Biochemist: This site mixes charged side chains and polar amides with exposed hydrophobic groups, much of it on loops. How does a binder cover the greasy parts while compensating the polar ones for the water they lose? The target is a DUF6924 domain-containing protein from Micrococcales, and the binder is a 74-residue minibinder.

Target sequence: MASLPASNDSLLVLSTTGRASEWQTLRDIVRTDTEDGFRAYVTFVDDEVWRGATAEELRDAMPARGSRAAILFAADERTLSEPGFPVLVIDLAEHRPPFRCIAAQLWAVENNLNIANMDWEEFADAVDGTGVYRGF

Starting binder: MDFKEKLKELLERAKNKEEFIKFLEEYYREEGELFSEKQEKALDYIIFIIREGEESEFRERVEQILRNYKFPRR

This is the structural model for those sequences.
Amino acid sequence: MASLPASNDSLLVLSTTGRASEWQTLRDIVRTDTEDGFRAYVTFVDDEVWRGATAEELRDAMPARGSRAAILFAADERTLSEPGFPVLVIDLAEHRPPFRCIAAQLWAVENNLNIANMDWEEFADAVDGTGVYRGF
Amino acid sequence: MDFKEKLKELLERAKNKEEFIKFLEEYYREEGELFSEKQEKALDYIIFIIREGEESEFRERVEQILRNYKFPRR
């Protein structure tokens, strides 16, 4: 079985096909600092083996060692087809149900959950009616 | 001195990433019994990402973390 790469960053895995332009736009958004100088620290994973992977398949594919990240991100069909690029946020710590986060706010989720500055529920309870965290 | 202020002080004193890691480990050894669960996780994560990261990037990464950090004991 294929394994996701080890990284000291959270991974952001492309899990859909046919959206190359949107995938590039998402990466550009995520790499861009906010006006206050914040950004998400992620390693992008663009490997055909992950096309169509579910959250559980991606979680199960995390390497046994070489990662301390509390969260895993996925860019799936919904991510790349909806305004705001709602990235799937997958809990690696306690297997809580995933939520989504727009690309422009990914820094808040990544920074605060990986350092344990905020709790999962602070973001998960702040999603809108479509399950998307868009900022506080 | 609170947790965030202490980490800022240690970062300013450190000459390189190895020295910063040493300072963080000493801080944990000396005061770790007083840390909250969140503070322990934060420190463990910081040490991990610095140890695995590049010398040229560690200050910026830690400074971003500290700008975001909301101290649970406060």
């Amino acid at each position: 079985m294929a394994s996701l790469p080890a990284s000291n960053d959270s991974l952001l895995v492309l899990s859909t096909t046919g959206r190359a332009s949107e995938w590039q736009t998402l990466r550009d958004i995520v790499r861009t600092d906010t006006e206050d100088g914040f950004r998400a620290y992620v390693t992008f994973v663009d490997d055909e083996v992950w096309r169509g992977a579910t959250a559980e398949e991606l979680r199960d594919a995390m390497p046994a060692r070489g990662s301390r990240a509390a969260i895993l991100f996925a860019a799936d069909e919904r991510t790349l087809s909806e305004p705001g690029f709602p990235v799937l946020v997958i809990d690696l710590a306690e297997h809580r149900p995933p939520f989504r986060c727009i690309a422009a706010q990914l820094w808040a989720v990544e920074n605060n959950l990986n350092i344990a500055n905020m709790d999962w529920e602070e973001f998960a309870d702040a999603v809108d009616g479509t399950g998307v965290y868009r900022g506080f | 001195m609170d947790f965030k202020e202490k980490l800022k002080e240690l970062l300013e004193r450190a000459k390189n990433k190895e020295e910063f890691i040493k300072f963080l480990e000493e801080y944990y050894r000396e005061e770790g019994e007083l840390f909250s669960e969140k503070q322990e996780k934060a420190l463990d994560y910081i040490i991990f990402i610095i140890r695995e990261g590049e010398e040229s990037e560690f200050r910026e990464r830690v400074e971003q973390i500290l700008r975001n950090y909301k101290f649970p004991r406060r």

Structural biologist: Every structure and every effect on binding we discuss is a computational prediction, not a measurement. Each step makes a mutation in the working design, meaning the best binder so far, and is judged against it.

Biochemist: Start with F48K, in the binder's third helix. What does the phenylalanine touch?

Structural biologist: The starting binder has no reliable placement on the target, so I can't assign it contacts. Computed binding goes down with lysine. The mutant can't be placed either, which leaves the cause open.

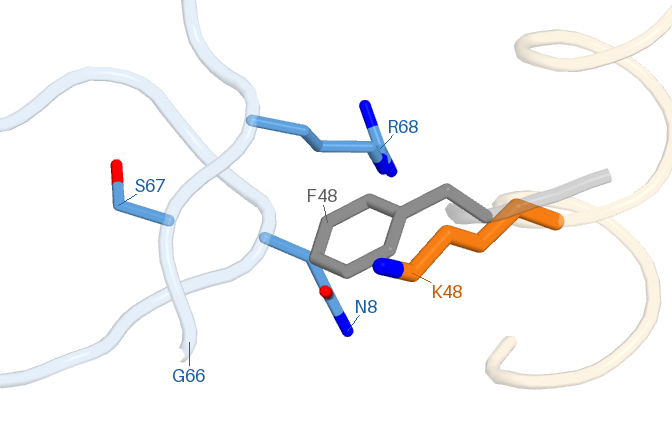
Binder mutation F48K, with the old side chain gray, the new one orange, and target N8, G66, S67 and R68 blue. Here and below, any dashes link polar atoms that lie close in one sampled model; a bond that most other predictions lack is treated as absent in the text.

Biochemist: What about F48Q, polar but uncharged?

Structural biologist: It is also predicted to be deleterious, again without a dependable pose. Since both replacements lose ground, I suspect the missing ring matters more than the added charge.

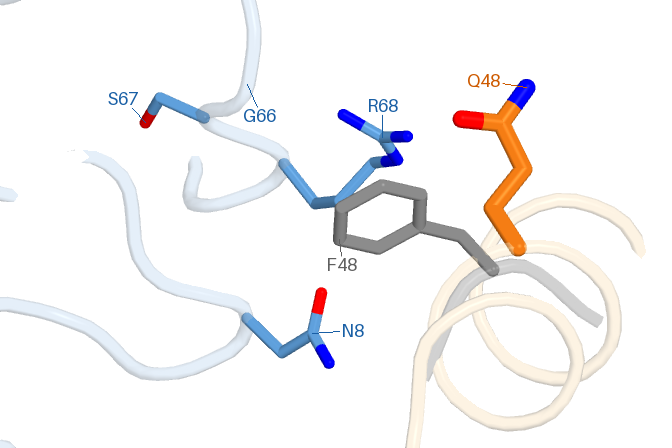
Binder mutation F48Q with target N8, G66, S67 and R68.

Biochemist: Q64I swaps an amide for a branched hydrocarbon in the fourth helix.

Structural biologist: The glutamine's partners are unknown at this stage. Isoleucine lowers computed binding, and there is no trustworthy interface to say why.

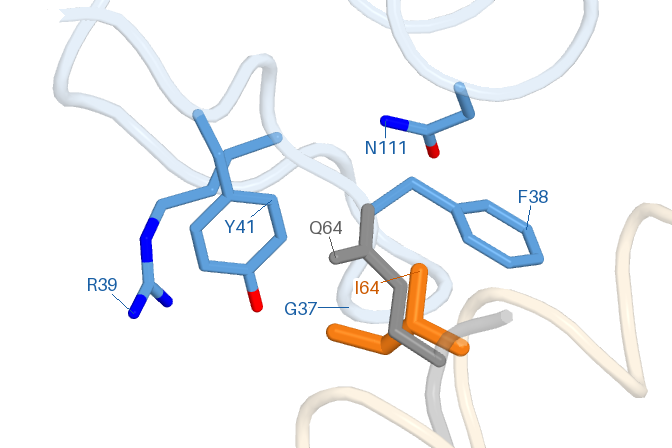
Binder mutation Q64I with target F38, R39, Y41 and N111.

Biochemist: And G53I, in the loop between those helices?

Structural biologist: The glycine has no assignable contacts, and replacing it is predicted to be deleterious. The pose stays uncertain. Glycine allows backbone angles that isoleucine resists, so the turn may suffer.

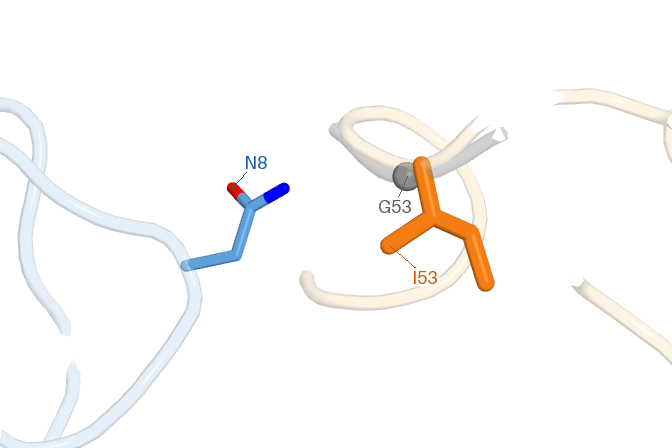
Binder mutation G53I with target N8.

Biochemist: N68F puts an aromatic ring just past the fourth helix.

Structural biologist: I can't name partners for the asparagine either. This mutation is predicted to be neutral and leaves the placement unresolved, so the starting sequence remains the working design.

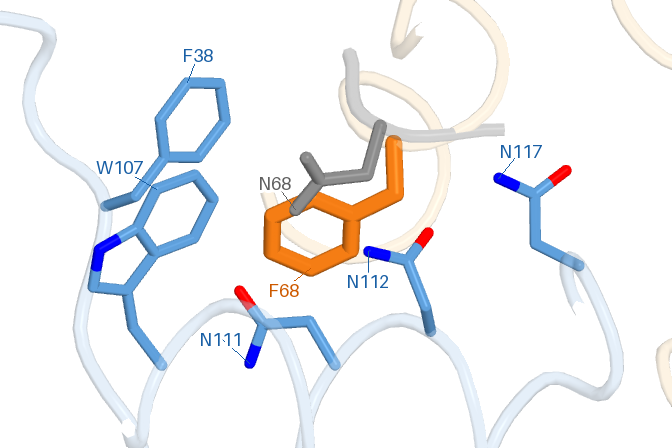
Binder mutation N68F with target F38, W107, N111, N112 and N117.

Biochemist: How does N68L compare, at the same position?

Structural biologist: Computed binding goes up, and N68L enters the working design. The binder now takes a well-defined pose, with its L68 against target F38, N111 and N112 and its backbone hydrogen bonded to target N117. Phenylalanine brings no such gain, so shape probably matters as well as hydrophobicity.

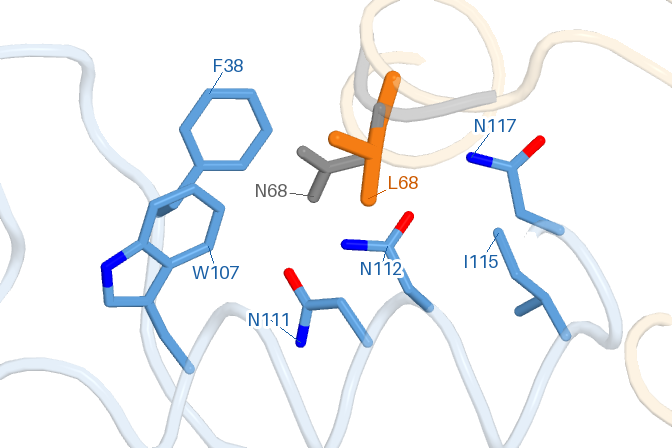
Binder mutation N68L with target F38, N111, N112 and N117.

Biochemist: Y45F removes a hydroxyl from the third helix. Where does that tyrosine sit?

Structural biologist: It lies against target R68, N114 and I115. The mutation is predicted to be deleterious, and the pose becomes uncertain. The hydroxyl may suit those partly polar surroundings, although no specific hydrogen bond accounts for the loss.

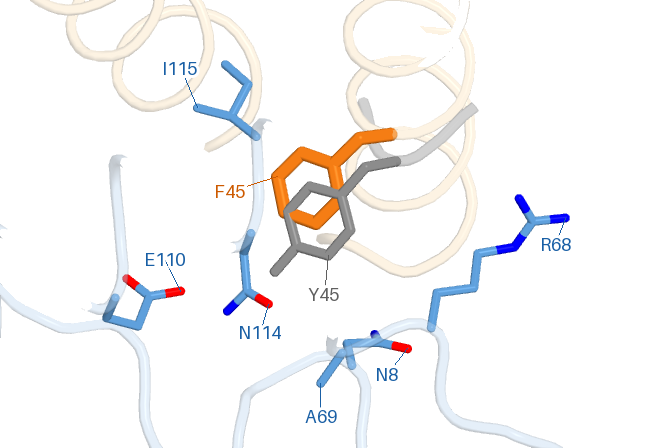
Binder mutation Y45F with target R68, E110, N114 and I115.

Biochemist: Back to binder position 64, with Q64F.

Structural biologist: In the working design, the glutamine rests on target F38 and Y41 and hydrogen bonds to that tyrosine. Computed binding goes down sharply, and no clear pose remains. With isoleucine also unfavorable earlier, I infer that this spot needs a polar amide despite its aromatic neighbors.

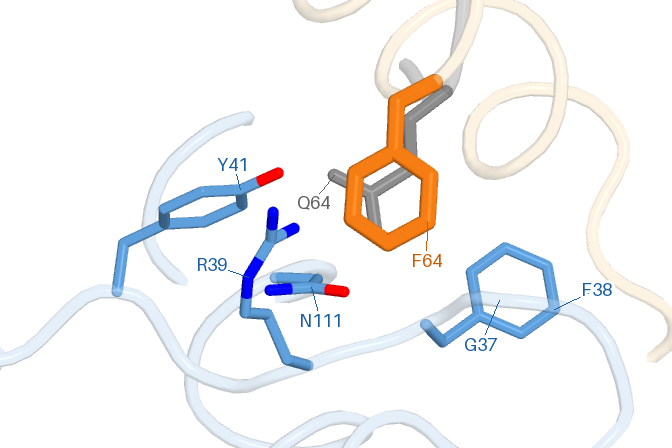
Binder mutation Q64F with target F38, R39, Y41 and N111.

Biochemist: What happens with F48S, now that the phenylalanine can be located?

Structural biologist: Its ring covers target N8, G66, S67 and R68. Serine is predicted to be deleterious, and the binder loses its defined placement. A broad, flat side chain probably fits these loops in a way that serine, lysine and glutamine cannot.

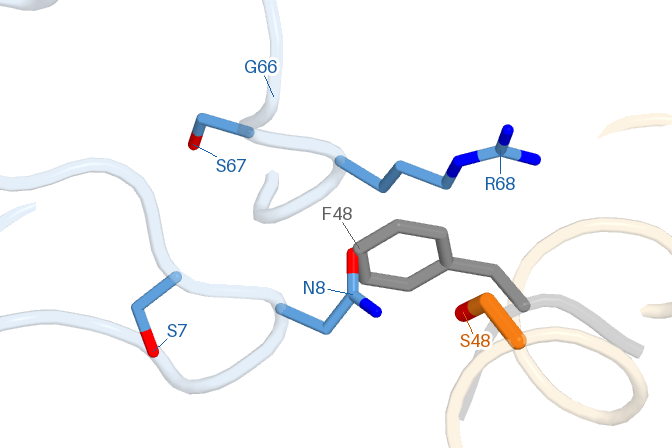
Binder mutation F48S with target N8, G66, S67 and R68.

Biochemist: R61F trades a positive charge for a ring in the fourth helix.

Structural biologist: The arginine forms a salt bridge with target D9 and leans on target Y41. The trade is predicted to be strongly deleterious, with no reliable pose afterward. A ring might still meet the tyrosine, but it offers the carboxylate no partner.

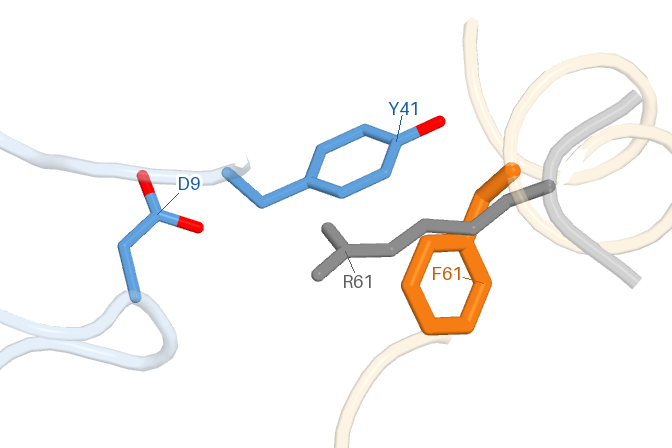
Binder mutation R61F with target D9 and Y41.

Biochemist: And E52I, at the end of the third helix?

Structural biologist: The glutamate touches target N8 and makes a backbone hydrogen bond to it. Computed binding falls, and the placement becomes doubtful. A backbone bond could survive substitution, so the contacts don't fully explain this; perhaps beta branching disturbs the helix end.

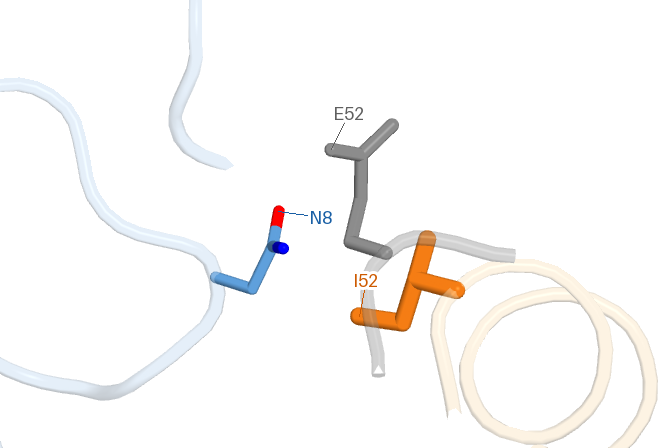
Binder mutation E52I with target N8.

Biochemist: R61V puts a smaller hydrophobe in place of the arginine that meets target D9 and Y41.

Structural biologist: Valine is predicted to be deleterious and gives no settled pose. Both replacements here remove the salt bridge, which suggests that the position depends on charge and reach.

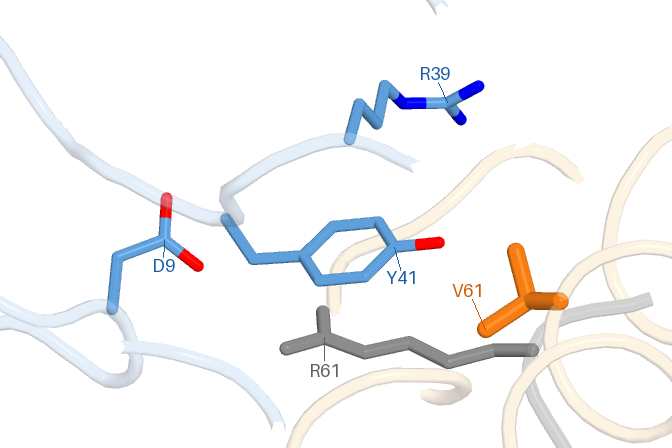
Binder mutation R61V with target D9, R39 and Y41.

Biochemist: R73I is out in the binder's C-terminal tail. Does that arginine touch anything?

Structural biologist: Nothing consistently. The mutation is predicted to be beneficial, and it joins N68L in the working design. The isoleucine reaches target M118 and F136, plausibly giving the tail a nonpolar resting place.

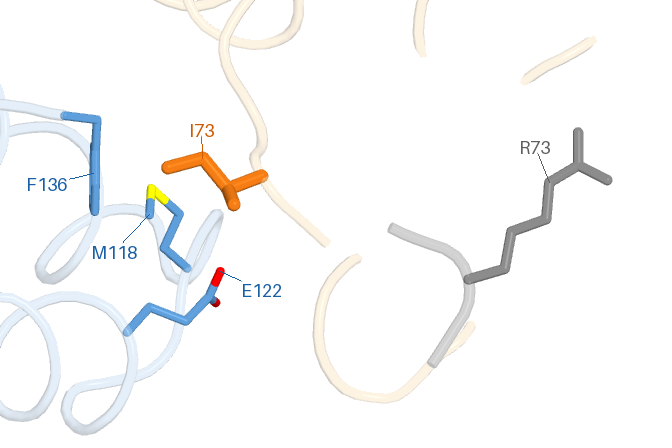
Binder mutation R73I, with the old binder laid onto the new pose, beside target M118, E122 and F136.

Biochemist: What does I65Y do in the fourth helix?

Structural biologist: The isoleucine contacts target I115. With tyrosine, computed binding goes up by a large margin, so I65Y is carried forward too. The ring keeps target I115 and adds target N111. Elsewhere, binder I49 settles against target N8, and binder E60 gains a salt bridge to target R39 while nearing the like charge of target D33. The longer side chain may seat the whole interface better, so the gain needn't all be local.

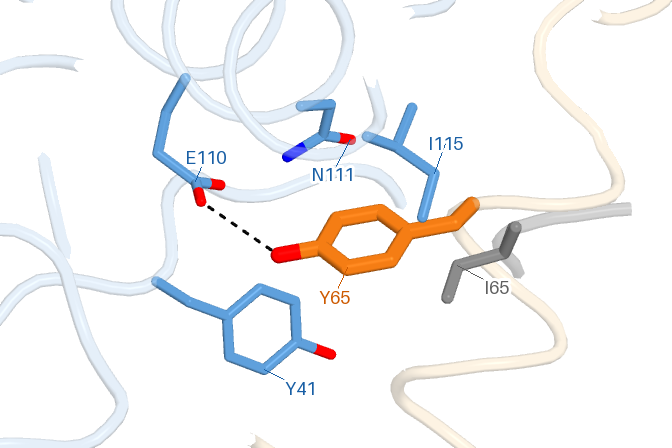
Binder mutation I65Y with target Y41, E110, N111 and I115.

Biochemist: L68K puts a charge where the leucine sits.

Structural biologist: That leucine lies against target F38, N111 and N112. Lysine is predicted to be neutral, so leucine stays. The lysine meets target F38 and W107, with a backbone hydrogen bond to target N117. Other contacts shift: binder Y45, for example, gains a hydrogen bond to target N114 but leaves target I115. Lysine's methylene chain probably substitutes for leucine's hydrocarbon.

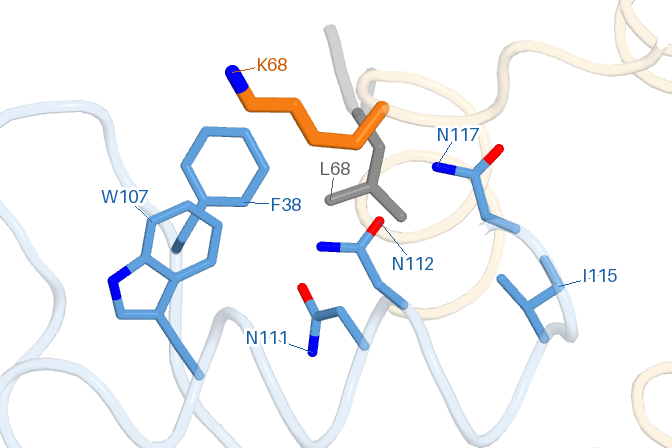
Binder mutation L68K with target F38, W107, N111, N112 and N117.

Biochemist: Y45N keeps a polar group but drops the ring. How does it fare?

Structural biologist: The tyrosine still spans target R68, N114 and I115. Computed binding drops steeply, and the pose is no longer credible. Taken with Y45F, this suggests that the site uses both ring and hydroxyl, and that a short amide can't cover the same surface.

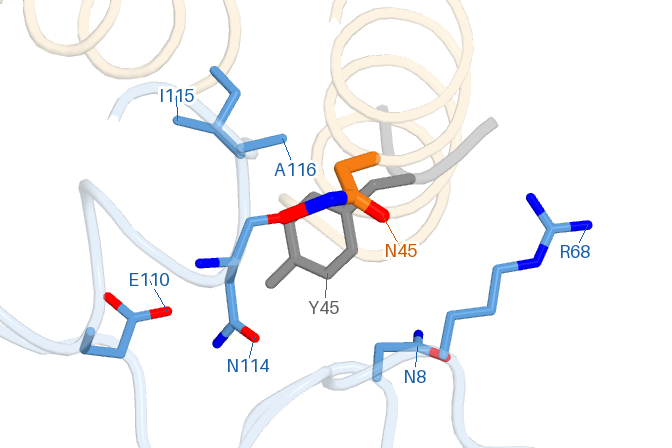
Binder mutation Y45N with target R68, N114, I115 and A116.

Biochemist: What about K41M, in the third helix?

Structural biologist: The lysine rests on target A116. Computed binding is essentially unchanged, and the mutation isn't kept. Methionine touches the same alanine, while binder F71 gains a backbone hydrogen bond to target N117. The alanine contact seems to need only a stretch of nonpolar chain, which both residues supply.

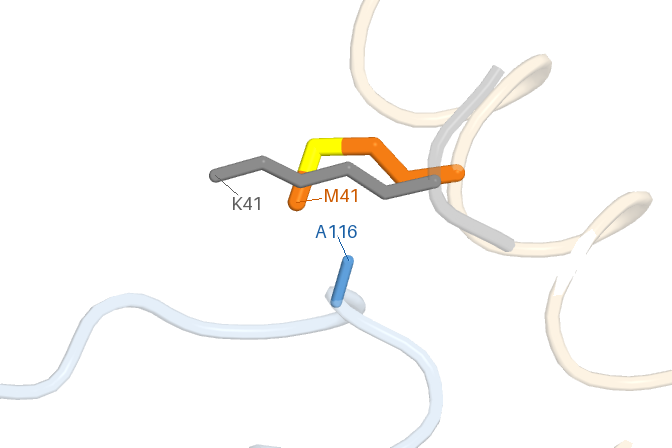
Binder mutation K41M with target A116.

Biochemist: F71L replaces a ring in the tail with a smaller hydrophobe.

Structural biologist: The phenylalanine only grazes target N117. This step is predicted to be neutral, leaving the working design as it is. Leucine is just as peripheral. Binder Y69 gains contacts with target I115 and N117, and binder Y45 hydrogen bonds to target N114, but the third helix loses some packing on target I115 and A116. Those shifts may cancel.

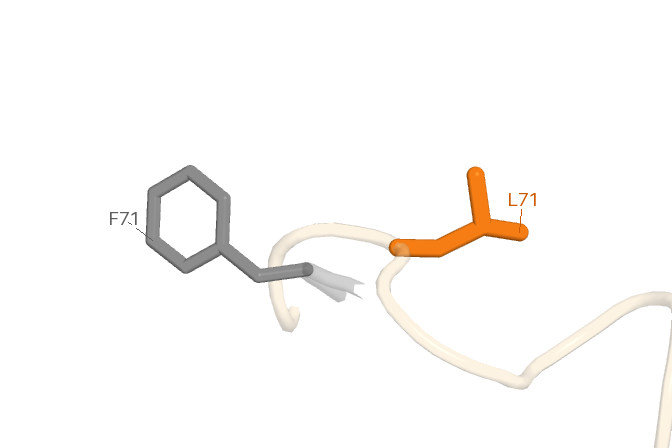
Binder mutation F71L, with no target residue close enough to draw.

Biochemist: K38M is another lysine-to-methionine swap in the third helix. What is that lysine's partner?

Structural biologist: Target D119, through a salt bridge. The mutation is predicted to be strongly deleterious. Methionine lies against target N117 instead, and binder L68 and K70 gain backbone hydrogen bonds to that asparagine, but these apparently don't repay the lost charge pair. Compare K41M, where the same swap removes no salt bridge and has little predicted effect.

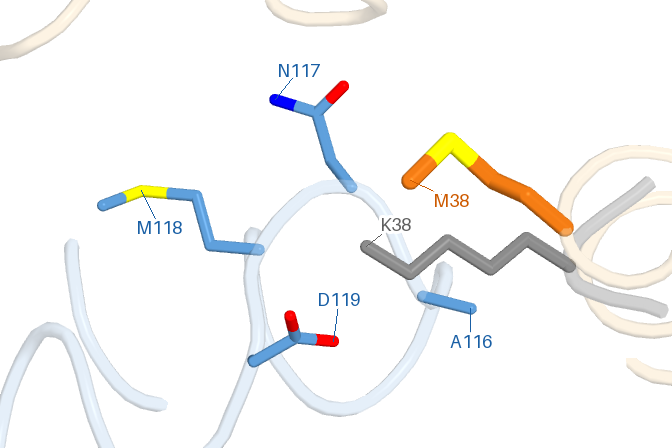
Binder mutation K38M with target A116, N117, M118 and D119.

Biochemist: Which design comes out best overall?

Structural biologist: The one carrying I65Y+N68L+R73I, with computed binding far above the start and a confidently predicted interface.

Its sequence is: MDFKEKLKELLERAKNKEEFIKFLEEYYREEGELFSEKQEKALDYIIFIIREGEESEFRERVEQYLRLYKFPIR

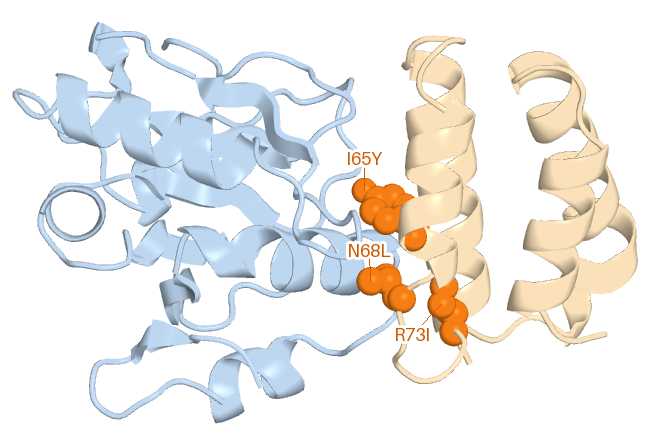
The final complex, with the target pale blue, the binder pale orange, and side chains that differ from the start as orange spheres.

Biochemist: So what does this target want from a binder?

Structural biologist: The predictions favor a packed center with specific polar partners around it. In the center, they favor tyrosine at binder position 65, against target N111 and I115, and an aliphatic chain at binder position 68, against target F38; leucine and lysine serve about equally there. Binder Y45 appears to need both ring and hydroxyl beside target R68, N114 and I115, while binder F48 supplies a broad ring for the loops around target N8 and G66.

The favored polar partners are binder K38 for target D119, binder R61 for target D9, and binder Q64, which in the final model hydrogen bonds to target Y41, N111 and the backbone of R39. Isoleucine is preferred to arginine at binder position 73, although its partner is less certain, since it ends up on target N117 rather than M118 and F136. Binder positions 41 and 71 tolerate the replacements tried.

The predictions argue against removing the rings at binder positions 45 and 48, or putting isoleucine at 52 or 53, where the third helix ends. Above all, they favor adding nonpolar contact only where it spares the salt bridges at binder positions 38 and 61 and the amide at 64.